The starting design was a nanobody against glycerate kinase, seated with all three CDRs and part of its framework on the target.

Target: MSKGTNNLAAKHCVIWYDHHEETPLDVLEDFVAWTKREHLRSYIEIGKMLHVTRNEAQRMLDLAALPDDVTIKRMKELMYAKD

Starting nanobody: QVQLVESGGGVVQPGRSLRLSCAASGFTLSGYRMGWYRQAPGKQRELVALIFVLTGRARYADSVKGRFTISRDNSKNTMYLQMNSLKPEDTAVYYCARKDYSGGPELYWGQGTQVTVSS

Folding the sequences together gives this model.
Amino acid sequence: MSKGTNNLAAKHCVIWYDHHEETPLDVLEDFVAWTKREHLRSYIEIGKMLHVTRNEAQRMLDLAALPDDVTIKRMKELMYAKD
Amino acid sequence: QVQLVESGGGVVQPGRSLRLSCAASGFTLSGYRMGWYRQAPGKQRELVALIFVLTGRARYADSVKGRFTISRDNSKNTMYLQMNSLKPEDTAVYYCARKDYSGGPELYWGQGTQVTVSS
């Protein structure tokens, strides 16, 4: 069977979500989970990706600090753009 | 391949309880933000409950707080929605969903399970 367009997707419904009421903690938890799935382990590397210091990245990844608006936007860009 | 199968719906009287199940395959459920949504006739699909990966923190729509509980059993790769004190307003098709981060803010879901609360 040559074409694998994932026809099982007949059970999938592509519906936009994540509107209003999304808090900084919601985005942060999603981002930390995303980094683990992507095997991104370096606080230095993640800091570079987020344009923050290594220490700021560590505090956010440890859920000890919340991201500001700029960092939230960057987290979403990274998560949604990754293949 | 990602697949979500809802079950446990039915017809019940007001004040009764139901537990919905969402069996996941093709991925490890505990690694993703999961949720329950519902759609009543003539209405838009709405968020009911979410459960987050790292903390297991749950969020609920105001209309269900204190009555519904989201949970998961990682050994069975299954998520649950315990629905207590059901009201006619809870009548809807219920869907479980997984947040997808590939290619945009999309959700995977199944075909849903009908919950009808009536006398």
């Amino acid at each position: 069977m040559s074409k694998g367009t994932n026809n099982l997707a007949a059970k999938h419904c592509v519906i936009w979500y994540d509107h209003h009421e999304e808090t900084p903690l919601d985005v942060l938890e999603d981002f930390v989970a995303w980094t683990k799935r992507e095997h991104l382990r370096s606080y230095i590397e993640i800091g570079k990706m987020l344009h923050v210091t290594r220490n700021e990245a560590q505090r956010m990844l440890d859920l000890a600090a919340l991201p500001d608006d700029v960092t939230i936007k960057r987290m979403k860009e990274l998560m949604y753009a990754k293949d | 391949q990602v697949q979500l199968v809802e079950s446990g719906g039915g017809v019940v009287q007001p004040g009764r309880s139901l537990r919905l199940s969402c069996a996941a395959s093709g991925f490890t459920l505990s690694g993703y933000r999961m949720g329950w949504y519902r759609q009543a006739p003539g209405k838009q699909r709405e968020l009911v409950a979410l459960i987050f990966v790292l903390t297991g923190r749950a969020r609920y729509a105001d209309s269900v707080k204190g009555r519904f509980t989201i949970s998961r059993d990682n050994s069975k790769n299954t998520m649950y929605l315990q629905m207590n004190s059901l009201k006619p307003e809870d009548t809807a098709v219920y869907y479980c969903a997984r947040k997808d981060y590939s290619g945009g803010p999309e959700l995977y879901w199944g075909q849903g399970t009908q919950v009808t609360v009536s006398s």

All structures and effects on binding were computed by a model, and none was measured. Residues are numbered sequentially along each chain, not by an antibody scheme.

The binder's R33, R57 and R59 formed salt bridges with an acidic helical face made of target D26, E29 and D30. Its CDR1 also met target R37, CDR3 lay against target M79 and Y80, and the framework rested on target C13, I15 and Y17. This design was the first lead.

## Candidate 1: R33Q + Y101N

In CDR1, R33 paired with target D30. In CDR3, Y101 hydrogen-bonded to the same aspartate and lay against target R37, M79 and Y80. Replacing both brought a predicted loss. The model could not place this candidate reliably, so lost charge pairing and lost aromatic surface were both plausible causes.

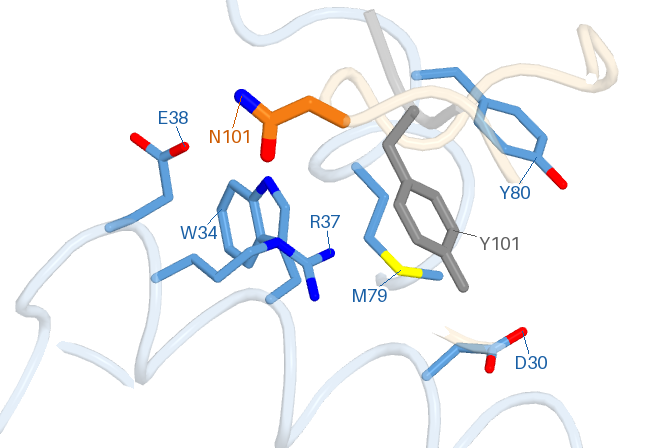
Y101N, overlaid on the earlier pose near target D30, R37, M79 and Y80, with the old side chain gray, the new one orange and target residues blue. The close-ups each come from a single predicted structure, whose polar contacts are dashed; the discussion ignores those that don't recur across predictions.

## Candidate 2: R57Y

The CDR2 residue R57 bridged target D26 and E29 while leaning on L25. With tyrosine there, the candidate came out behind in the prediction. No dependable pose emerged, but a neutral ring presumably could not stand in for a cation between two carboxylates.

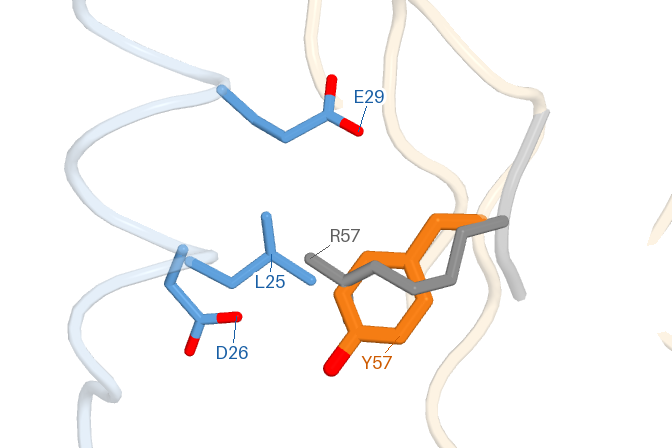
R57Y beside target L25, D26 and E29.

## Candidate 3: P105G

P105, in CDR3, sat against target W16 and Y80. Glycine left predicted binding about the same, and the edit was not kept. The binder shifted and G105 only grazed target Y80, suggesting that the proline's packing contributed little.

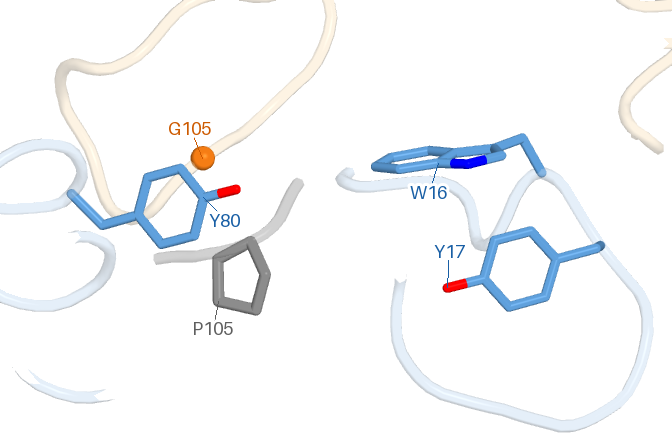
P105G with target W16, Y17 and Y80.

## Candidate 4: L107R

L107 of CDR3 made only glancing contact with target C13 and I15. Arginine came out roughly level in the prediction, so the current lead stood. R107 found no lasting partner, and the pose moved, gaining some contacts and shedding others in what looked like an even trade.

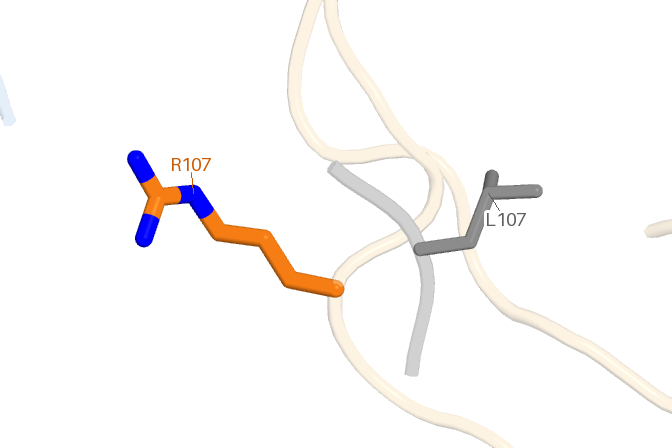
L107R, with the old binder overlaid on the new pose and no target residue near enough to draw.

## Candidate 5: L54V

In CDR2, L54 rested on target V32, K36 and L63. The modelled interaction got stronger with valine, and this candidate became the current lead. V54 kept target V32 and L63, gave up K36, and settled against E29 with a backbone hydrogen bond. As the pose adjusted, the framework picked up target W16, D18 and H20. The shorter side chain may have let the loop sit closer while staying hydrophobic.

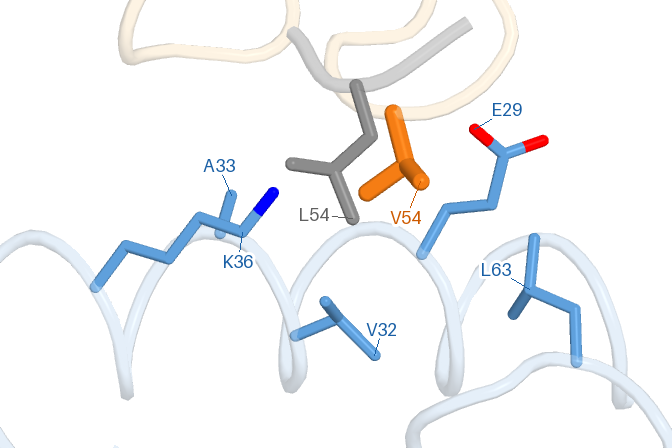
L54V among target E29, V32, K36 and L63.

## Candidate 6: V53S + Y101F

V53 in CDR2 touched target A33, while Y101 hydrogen-bonded to target D30 and packed against it, M79 and Y80. The pair of edits gave a predicted gain, and both were carried forward.

In the shifted pose, S53 only brushed the target. F101 lost the hydrogen bond but kept the ring's contacts and reached target R37, and binder R33 gained a salt bridge to target E22. The tyrosine hydroxyl thus seemed dispensable, though neither edit could be credited alone.

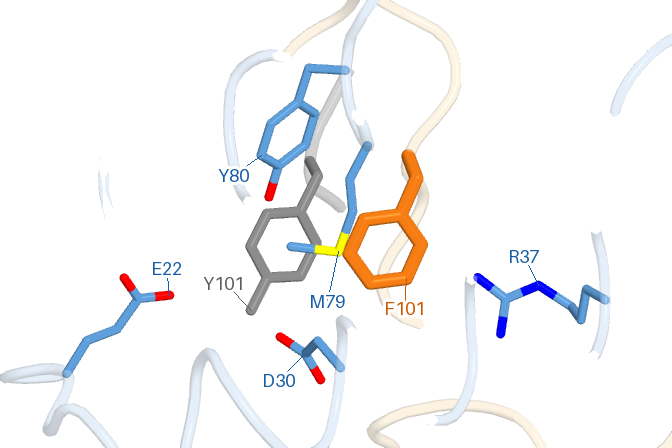
Y101F with target D30, R37, M79 and Y80.

## Candidate 7: F52Y

F52 of CDR2 lay against target D26. Adding a hydroxyl made the candidate less likely to bind, by the model. Yet Y52 hydrogen-bonded to target H20 and D26 and added packing on E29, so the contacts did not explain the loss. The cost of stripping water from polar groups was one possibility.

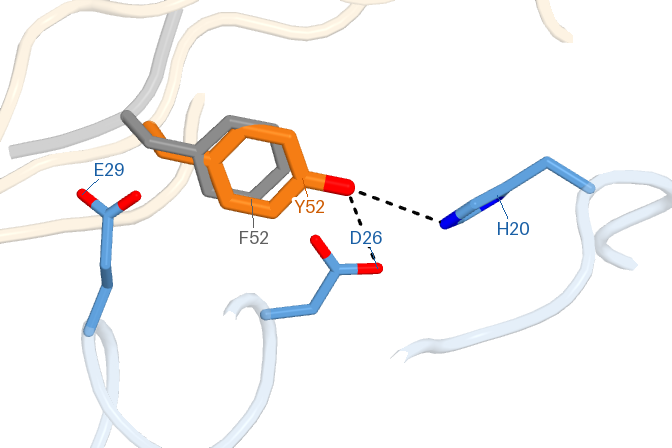
F52Y near target H20, D26 and E29.

## Candidate 8: R57W

In the current lead, R57 still touched target L25 and paired with D26 and E29. Tryptophan produced a large predicted loss. It kept only the L25 contact, and the binder shifted, breaking the bridge from its R33 to target E22. As with tyrosine, aromatic bulk appeared to be no substitute for charge.

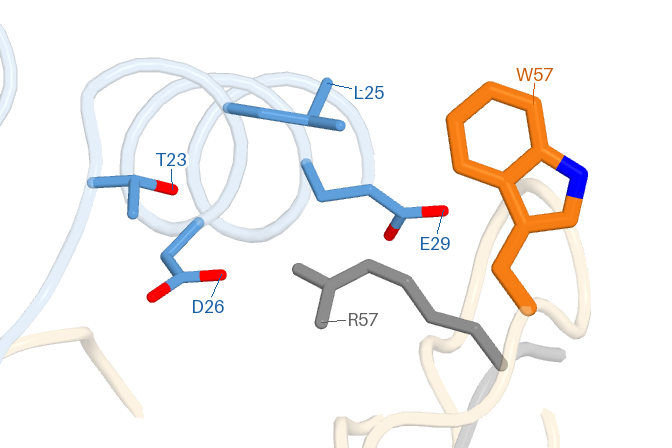
R57W beside target L25, D26 and E29.

## Candidate 9: R57K + G103E

These edits changed the arginine spanning target D26 and E29, and a CDR3 glycine that skimmed target Y80 and K82. The candidate came out far behind in the prediction. K57 held only target D26, and E103 had no stable partner. Lysine probably could not span both acids as the broad guanidinium had, but adding a glutamate near an acidic target, or losing glycine's flexibility, could also have hurt.

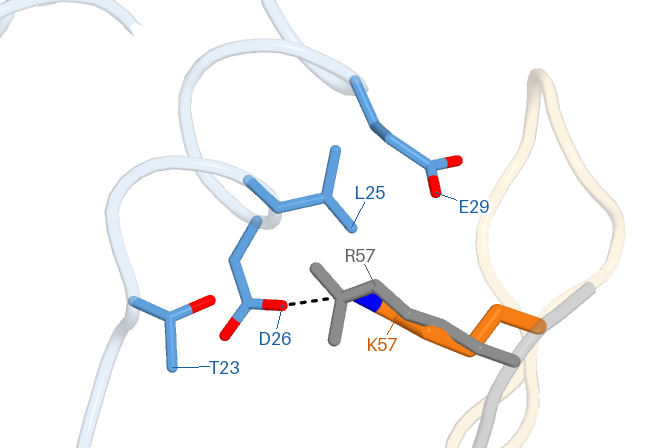
R57K with target T23, L25, D26 and E29.

## Candidate 10: R33S + R57Y

Between them, binder R33 and R57 formed salt bridges with target E22, D30, D26 and E29. Without the two arginines, the modelled interaction got much weaker. The pose was too uncertain to read, though removing both charges likely left the acidic face poorly matched.

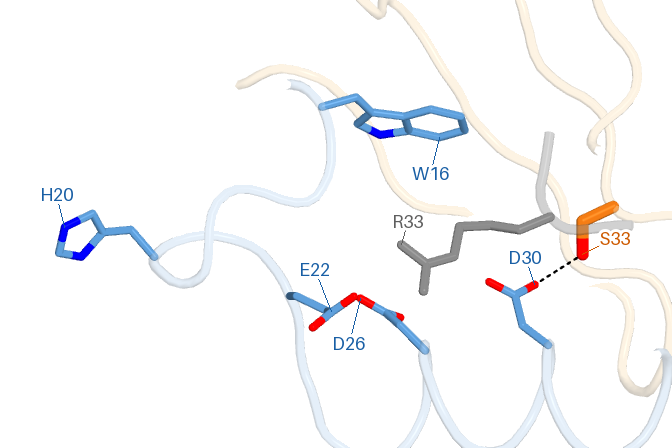
R33S near target H20, E22, D26 and D30.

## Candidate 11: F52H

Here histidine replaced the phenyl ring resting on target D26. The candidate was predicted to bind far worse. H52 hydrogen-bonded to target D26 and touched E29, but binder V54 lost its backbone bond to target E29 and its contact with L63. Taken with F52Y, this suggested that a nonpolar ring suited the position better than a hydrogen-bonding one.

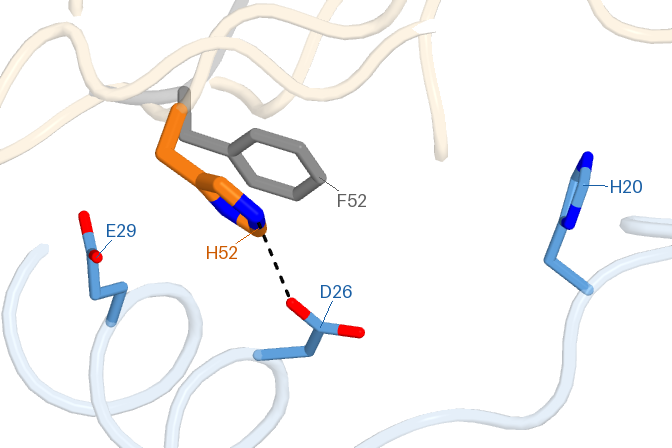
F52H beside target H20, D26 and E29.

## Candidate 12: R33H

This time R33, the partner of target E22 and D30, was changed alone. A large predicted loss followed. The model settled on no trustworthy pose, but histidine is shorter and mostly neutral, so it probably could not sustain those salt bridges.

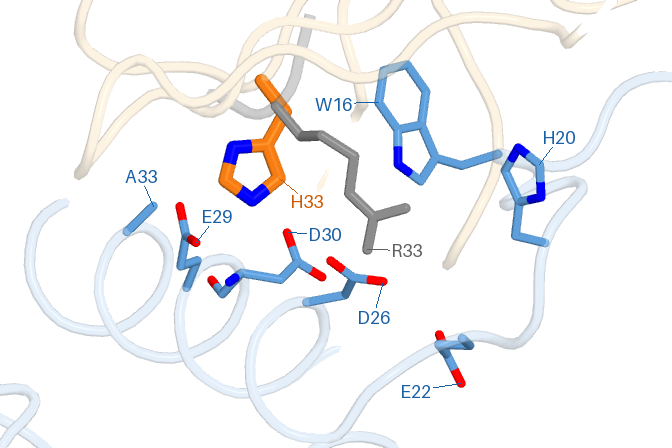
R33H among target H20, E22, D26 and D30.

## Candidate 13: P105G

In the current lead, P105 lay against target C13. Swapping it for glycine made no real difference to the prediction, and proline stayed. The pose moved and G105 lightly touched target Y80, again implying that little depended on this ring.

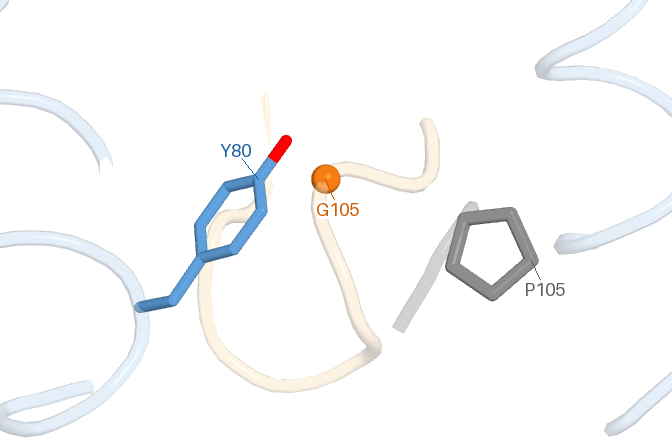
P105G near target Y80, with the old binder overlaid on the new pose.

## Candidate 14: R59K

R59 in CDR2 touched target H20, hydrogen-bonded to the backbone of E21 and paired with D26. Lysine came out ahead in the prediction, making this the current lead. K59 preserved all those interactions, while in CDR3, G103 gained a backbone-to-backbone hydrogen bond with target Y80 and P105 packed against that tyrosine. The local contacts did not explain the gain, which may have come from better seating of CDR3.

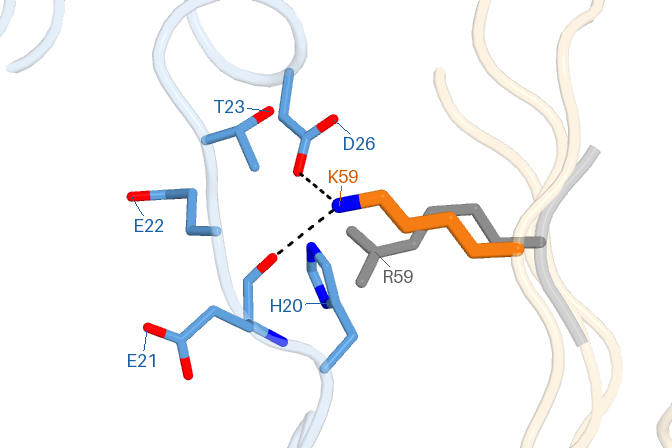
R59K with target H20, E21 and D26.

## Candidate 15: L29S + E106L

L29 in CDR1 had no consistent target contact, and E106 in CDR3 just reached target K3. With both changed, the candidate was much less likely to bind, by the model.

L106 packed against target I15 and S29 grazed R37, but the pose shifted, and binder G31 and V54 lost their backbone bonds to target R37 and E29, respectively. L29 may have supported CDR1 from within, although the two edits were not tested separately.

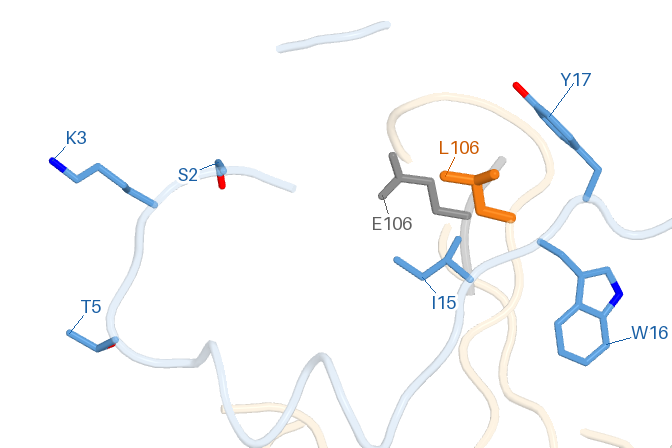
E106L near target K3, I15, W16 and Y17.

## Candidate 16: T55D

T55 in CDR2 lay against target E29 and hydrogen-bonded to it through both backbone and side chain. The aspartate version was predicted to bind worse. D55 put a negative charge next to target E29, and binder V54 lost its backbone bond to that glutamate. Repulsion in place of hydrogen bonding was the likely cause.

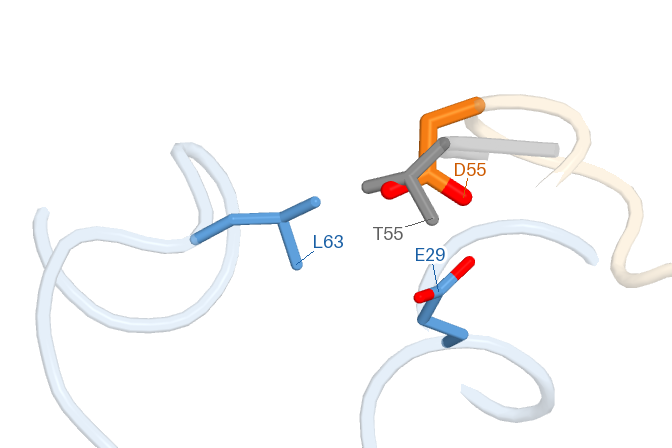
T55D with target E29 and L63.

## The final design and what the target favored

The best design was candidate 14, carrying V53S + L54V + R59K + Y101F. It came out far ahead of the start in the prediction, with a confidently modelled interface.

Final nanobody: QVQLVESGGGVVQPGRSLRLSCAASGFTLSGYRMGWYRQAPGKQRELVALIFSVTGRAKYADSVKGRFTISRDNSKNTMYLQMNSLKPEDTAVYYCARKDFSGGPELYWGQGTQVTVSS

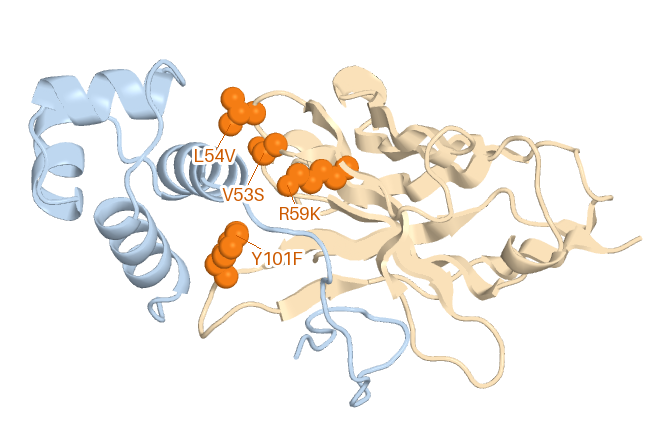
The whole final complex, with the target pale blue, the binder pale orange and side chains that differ from the start as orange spheres.

The predictions favored a binder that met the target's acidic patch with well-placed positive charge: arginine at 33 for target E22 and D30, arginine at 57 across target D26 and E29, and lysine at 59 for target D26. Around these, they favored a nonpolar phenyl ring at 52, a compact valine at 54 against target V32 and L63, and threonine at 55 donating hydrogen bonds to target E29. Every lead also kept an aromatic ring at 101 against target M79 and Y80. Binder positions 105 and 107 tolerated the edits tried.

The changes to avoid, by the model, were replacing either key arginine, making the ring at 52 polar, and placing an acid beside target E29. New contacts did not bring a predicted gain when they came with the loss of the binder's backbone hydrogen bonds to target E29 or R37.